The target is a DUF5615 family PIN-like protein from Bacteroidota, possibly a single domain of it.

Target sequence: MKLLLDESLPVKLKHRFIEKGYETFTTRDMKWLGTKNGDLLSLMLQSNFTTFITIDNNVAFQQNFNNYPMRVIVLVAHDNTYETIMQFFETIIKKLSETFTGVQVVMHPDY

Starting minibinder sequence: SDADRDYARRVRLSIAAQLIEPIAAALGRASRRDLRFYRRVARNVLRLLEAAQRDEDTAEVRRLLREVRAVRRRVERRLA

Every structure and binding outcome described here was predicted computationally, not measured.

## Mutant 1: positions 37 and 48

The model suggested that changing the binder's F to W at position 37 and L to F at position 48 left affinity far lower than before. In the starting design, these second-helix residues covered separate target patches: F37 lay against V76, A77, H78 and M107, and L48 against F61. The mutant could not be placed reliably, perhaps because one or both larger side chains crowded the interface. The starting design remained the current lead.

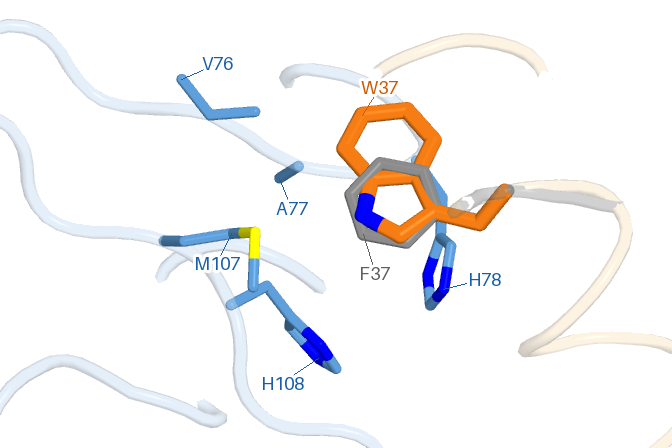
F to W at position 37, overlaid on the earlier pose near target V76, H78 and M107, with the old side chain gray, the new one orange and target residues blue. Dashes in these pictures mark polar contacts in a single prediction; the text counts only contacts that most of the models share.

## Mutant 2: positions 11 and 26

In this binder, V to I at position 11 with A to S at position 26 reduced predicted binding. Both sites lie in the first helix. I11 touched the target's A60, F61 and V103, just as valine had, while S26 reached target Y111 where alanine had only grazed D110. Binder L19, however, lost contact with target M107, so a small shift in hydrophobic packing may have outweighed the gain. Neither edit was kept.

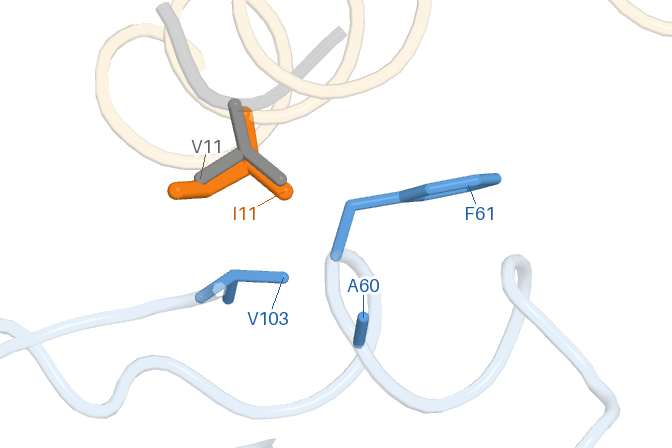
V to I at position 11, beside target A60, F61 and V103.

## Mutant 3: positions 40 and 48

Predicted affinity following R to L at position 40 and L to W at position 48 turned out far lower, with no trustworthy binding arrangement. Binder R40 had hydrogen-bonded to the backbone of target H78, which a leucine side chain cannot do. Tryptophan, like phenylalanine earlier, may also have been too large beside target F61. The current lead stood.

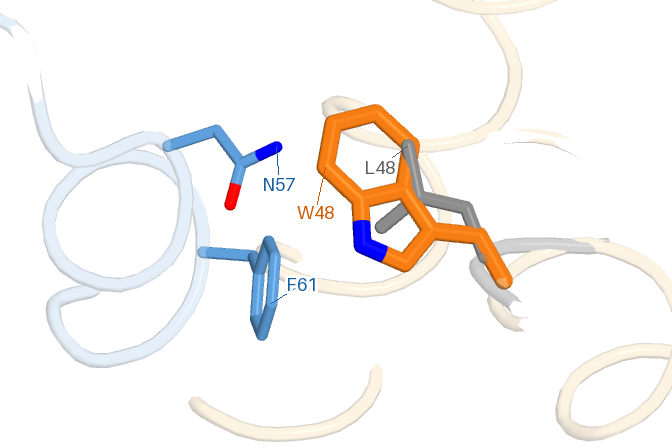
L to W at position 48, overlaid on the earlier pose near target N57 and F61.

## Mutant 4: positions 7 and 48

Swapping Y to I at position 7 and L to W at position 48 was expected to leave a much weaker binder. Y7, in the first helix, had lain along the target's Q63–N66 loop and hydrogen-bonded to the backbone of A60 and F65. Isoleucine offers neither a flat ring nor a hydroxyl, but W48 had also appeared in the previous mutant and could have been responsible. The complex was unresolved, and both edits were dropped.

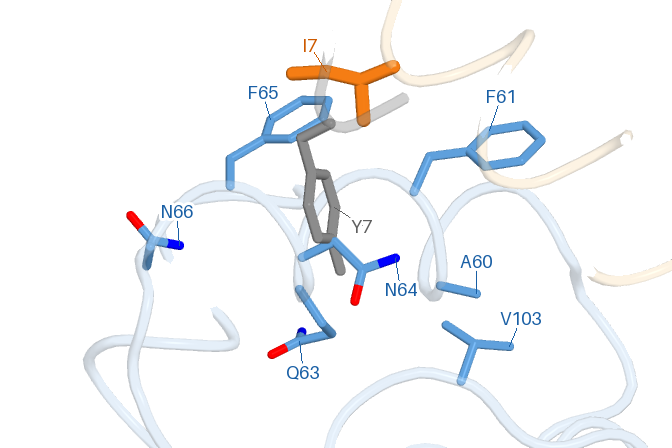
Y to I at position 7, beside target A60 and the Q63–N66 loop.

## Mutant 5: positions 15 and 37

For the mutant with I to Y at position 15 and F to Y at position 37, the modelled interface bound far worse. Binder I15 had rested on the target's strand residues V103 and V105, and F37 on the patch around V76 and M107. Each edit brought extra bulk and a hydroxyl to a largely nonpolar surface, where burying an unpaired polar group is costly. No dependable pose emerged to test that explanation, and the current lead was retained.

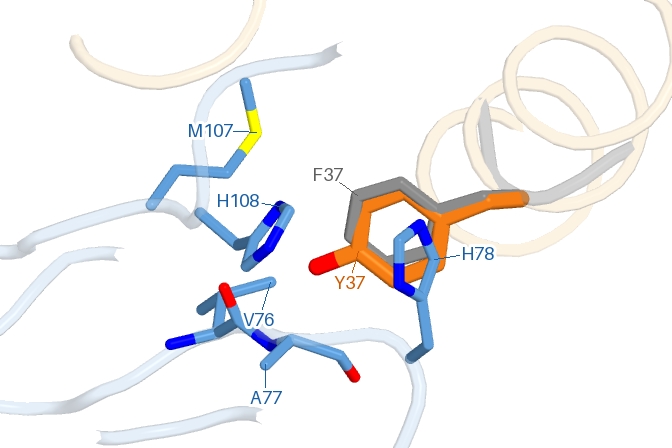
F to Y at position 37, overlaid on the earlier pose near target V76, H78 and M107.

## Mutant 6: positions 22 and 31

The model suggested that P to Q at position 22 with S to D at position 31 left affinity higher than before. Binder P22 had simply touched target M107. Q22 kept that contact and added hydrogen bonds to the backbone of V105 and M107. A glutamine amide can both donate and accept hydrogen bonds, which suits an exposed strand edge, and removing proline may also have steadied the first helix.

In the binder's loop, S31 had lacked a consistent partner, and D31 only brushed target Y111. Elsewhere, binder A26 and R29 gained contact with Y111, R33 met target H78, and D34 escaped its like-charge pairing with target D110. Q22 offered the more direct explanation, although the edits were not tested separately. This mutant became the current lead.

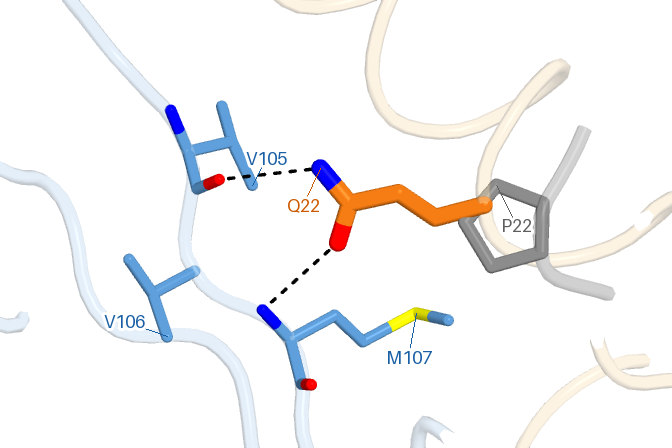
P to Q at position 22, beside target V105, V106 and M107.

## Mutant 7: positions 22 and 33

In this binder, Q to Y at position 22 with R to T at position 33 sharply reduced predicted binding and left the docking uncertain. Tyrosine probably could not reproduce the bonds from binder Q22 to the target backbone. R33, in the second helix, had leaned on and hydrogen-bonded to target H78, which the short threonine was unlikely to reach. Both edits were discarded.

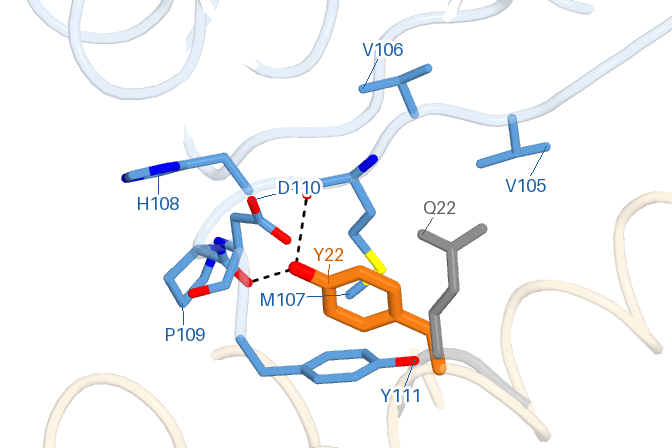
Q to Y at position 22, beside the target stretch from V105 to Y111.

## Mutant 8: positions 15 and 23

Computed affinity following I to W at position 15 and I to W at position 23 turned out far lower. In the current lead, I15 fitted against target F61, V103 and V105, and I23 against M107. Tryptophan preserved hydrophobicity but added considerable volume, so crowding, as suspected for tyrosine at position 15, may explain why no credible complex was found. The current lead was unchanged.

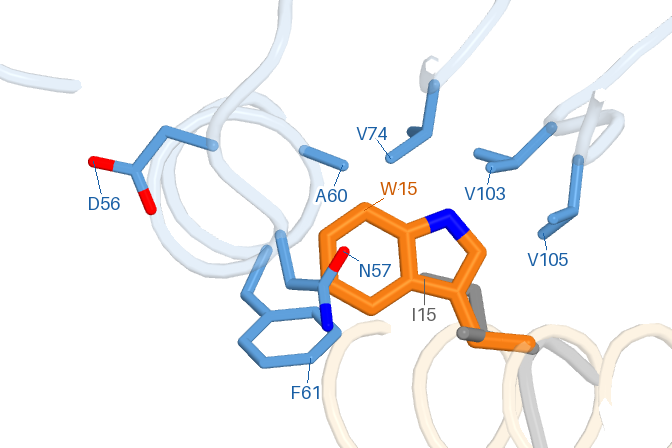
I to W at position 15, overlaid on the earlier pose near target F61, V103 and V105.

## Mutant 9: positions 18 and 38

Swapping Q to F at position 18 and Y to V at position 38 was predicted to leave a far weaker binder, without a well-defined pose. Binder Q18 had hydrogen-bonded to the backbone of target V103 and V105. Binder Y38 had touched target M107 and Y111 and bonded to the backbone of P109. Neither replacement side chain can form hydrogen bonds, so the mutant probably lost anchors on both helices. It was set aside.

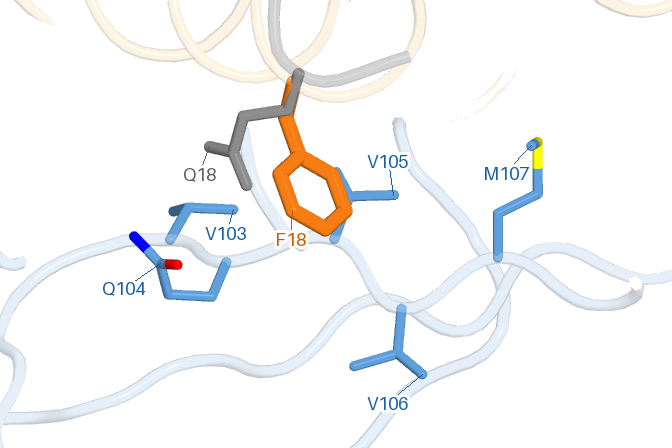
Q to F at position 18, overlaid on the earlier pose along target V103 to M107.

## Mutant 10: positions 7 and 34

For the mutant with Y to T at position 7 and D to S at position 34, the computed interface bound far worse. T7 merely skimmed target N64, N66 and N67, where tyrosine had covered Q63 through N66. Binder D34 had hydrogen-bonded to target H78 and Y111 and touched P109, whereas S34 bonded only to D110. Binder A26 also lost target Y111, and F37 lost P109. The shorter side chains seemingly loosened both ends of the interface, and neither was kept.

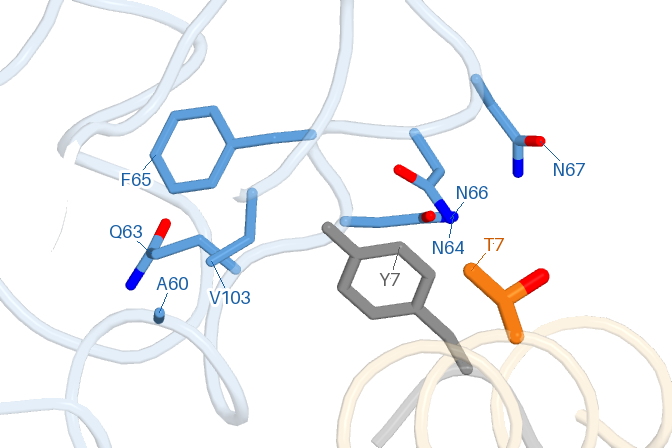
Y to T at position 7, beside the target stretch from Q63 to N67.

## Mutant 11: positions 7 and 29

The model suggested that Y to L at position 7 with R to I at position 29 left affinity much lower than before. Leucine may have covered the target's polar Q63–N66 loop less well than a broad tyrosine ring. At the other end of the first helix, isoleucine lacked the reach of R29, which had rested against target Y111. The mutant's placement was too uncertain to confirm either idea, and the current lead stood.

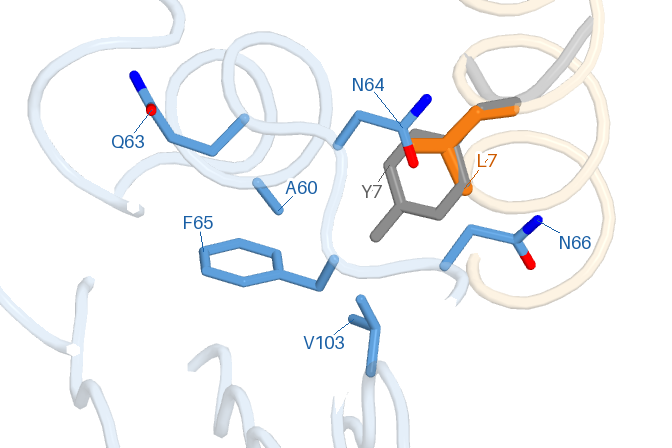
Y to L at position 7, overlaid on the earlier pose near target Q63 to N66.

## Mutant 12: positions 7 and 33

In this binder, Y to R at position 7 with R to E at position 33 greatly reduced predicted binding, and no convincing complex formed in the model. Arginine offered length and polarity, but perhaps not the rigid surface that Y7 had presented to the target loop. Glutamate shortened the side chain facing target H78 and put another negative charge beside binder D34. Neither edit was carried forward.

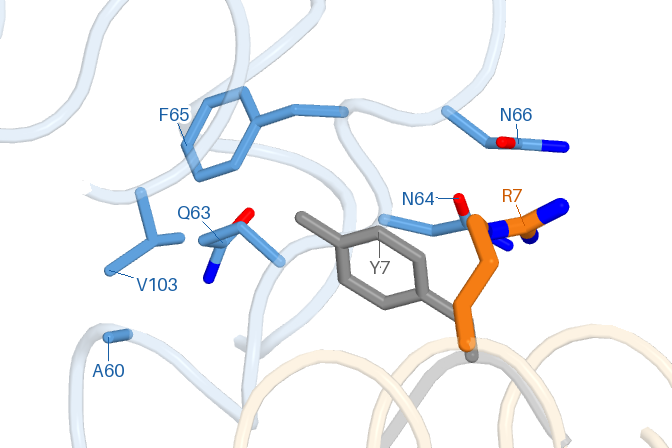
Y to R at position 7, overlaid on the earlier pose near target A60 and Q63 to N66.

## Mutant 13: positions 3 and 38

Predicted affinity following A to V at position 3 and Y to W at position 38 turned out far lower. Binder A3 had made only glancing contact with target N64, and valine is less favorable in a helix. Tryptophan kept position 38 aromatic but lacked tyrosine's hydroxyl, possibly forfeiting the bond to the backbone of target P109. The binding mode was unresolved, and the current lead was retained.

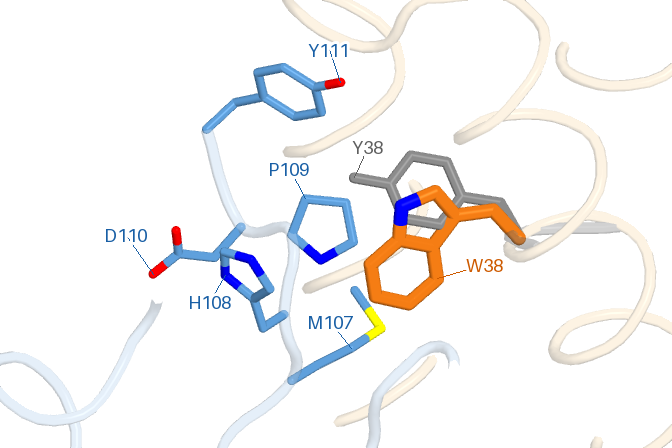
Y to W at position 38, overlaid on the earlier pose near target M107, P109 and Y111.

## Mutant 14: positions 10 and 26

Swapping R to F at position 10 and A to L at position 26 was expected to leave a much weaker binder, with no reliable pose. Binder R10 had no lasting target contact, so the contacts did not explain any effect there. A26, however, had sat against target D110 and Y111, where leucine may have been too bulky. Both edits were dropped.

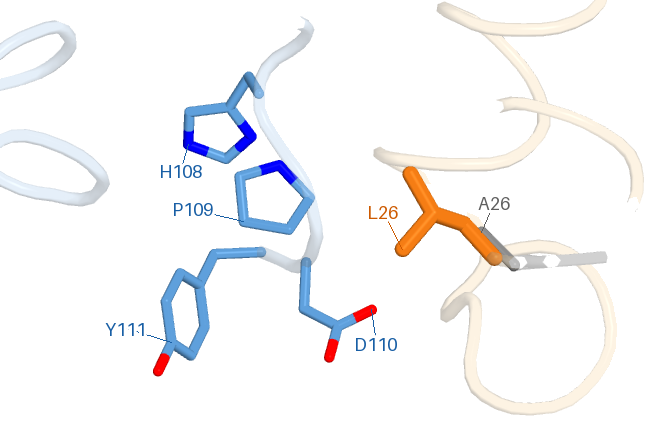
A to L at position 26, beside target H108, P109, D110 and Y111.

## Mutant 15: positions 33 and 44

For the mutant with R to Y at position 33 and N to R at position 44, the modelled interface bound better. Binder Y33 stayed against target H78 but gave up arginine's hydrogen bond, suggesting that covering the histidine mattered more than bonding to it. A flat aromatic ring suits that role. Neither N44 nor R44 engaged the target consistently, though arginine may have helped the second helix form. The credit could not be divided, and both edits entered the current lead.

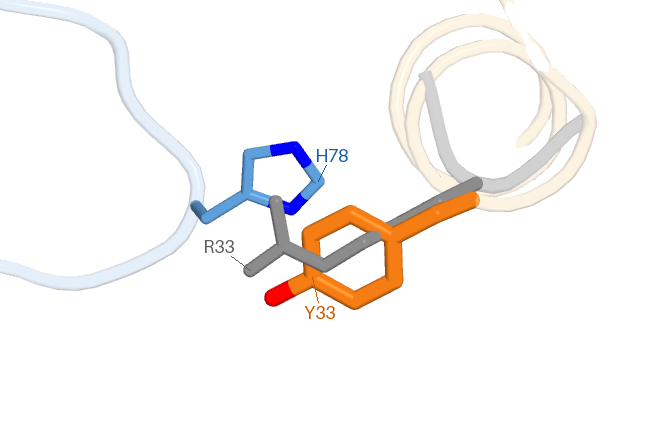
R to Y at position 33, beside target H78.

## Mutant 16: positions 10 and 50

The model suggested that R to Q at position 10 with E to Q at position 50 left affinity about where it was. Neither binder position held a steady contact with the target before or after, and glutamine is a polar, helix-friendly residue suited to exposed sites. With no clear gain, the current lead stayed.

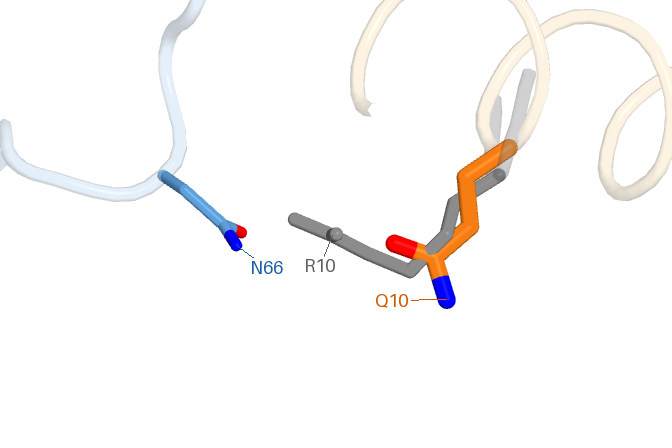
R to Q at position 10, near target N66.

## Mutant 17: positions 12 and 33

In this binder, R to Y at position 12 with Y to T at position 33 greatly reduced predicted binding. Y12 touched target F61, as arginine had, but T33 no longer reached target H78. Binder D34 also lost its hydrogen bond to H78, while binder A26 and A30 parted from target D110 and Y111, respectively. These clustered losses pointed toward the shortened position 33, without clearing Y12. Neither edit was kept.

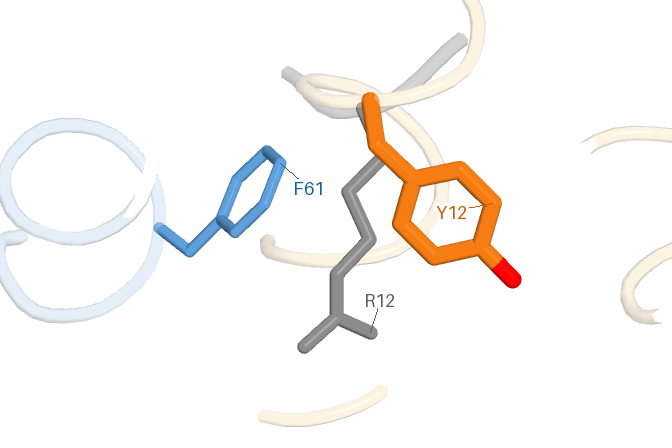
R to Y at position 12, beside target F61.

## The final design

The best design overall was mutant 15, which carried P to Q at position 22, S to D at position 31, R to Y at position 33 and N to R at position 44. It was predicted to bind far better than the starting design, with a confidently modelled interface.

Final sequence: SDADRDYARRVRLSIAAQLIEQIAAALGRADRYDLRFYRRVARRVLRLLEAAQRDEDTAEVRRLLREVRAVRRRVERRLA

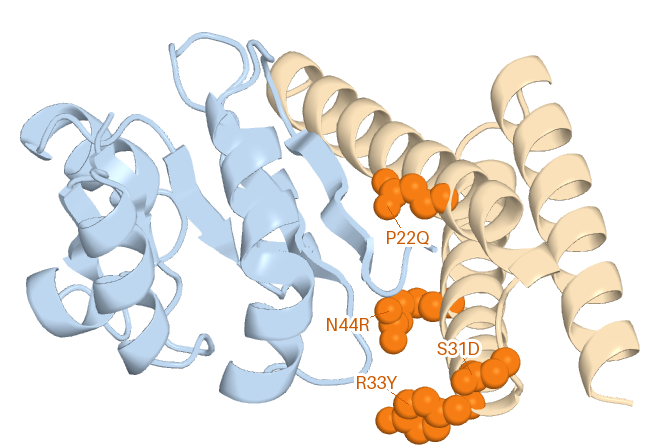
The whole final complex, with the target pale blue, the binder pale orange and side chains that differ from the start as orange spheres.

## What this target wants

Because edits came in pairs, preferences at single positions remain inferences. The predictions favored a closely fitted hydrophobic core, with binder V11, I15, L19, I23 and F37 against target F61, V76, V103, V105 and M107. Alongside it, they favored glutamines at binder positions 18 and 22, bonding to the backbone of the target's V103–M107 strand.

At the edges, the predictions favored binder Y7 across the target's Q63–N66 loop and a large side chain, preferably tyrosine, at position 33 against target H78. The target's tail was held by a small A26, by R29 against Y111, by D34 bonding to H78 and Y111, and by Y38 bonding to the P109 backbone.

The predictions argued against extra bulk at binder positions 15, 23, 26, 37 and 48, against threonine at position 33, and against replacing Y7, Q18, Q22, D34 or Y38. On this target, they favored preserving the snug core and pairing the polar groups around it over adding larger hydrophobic side chains.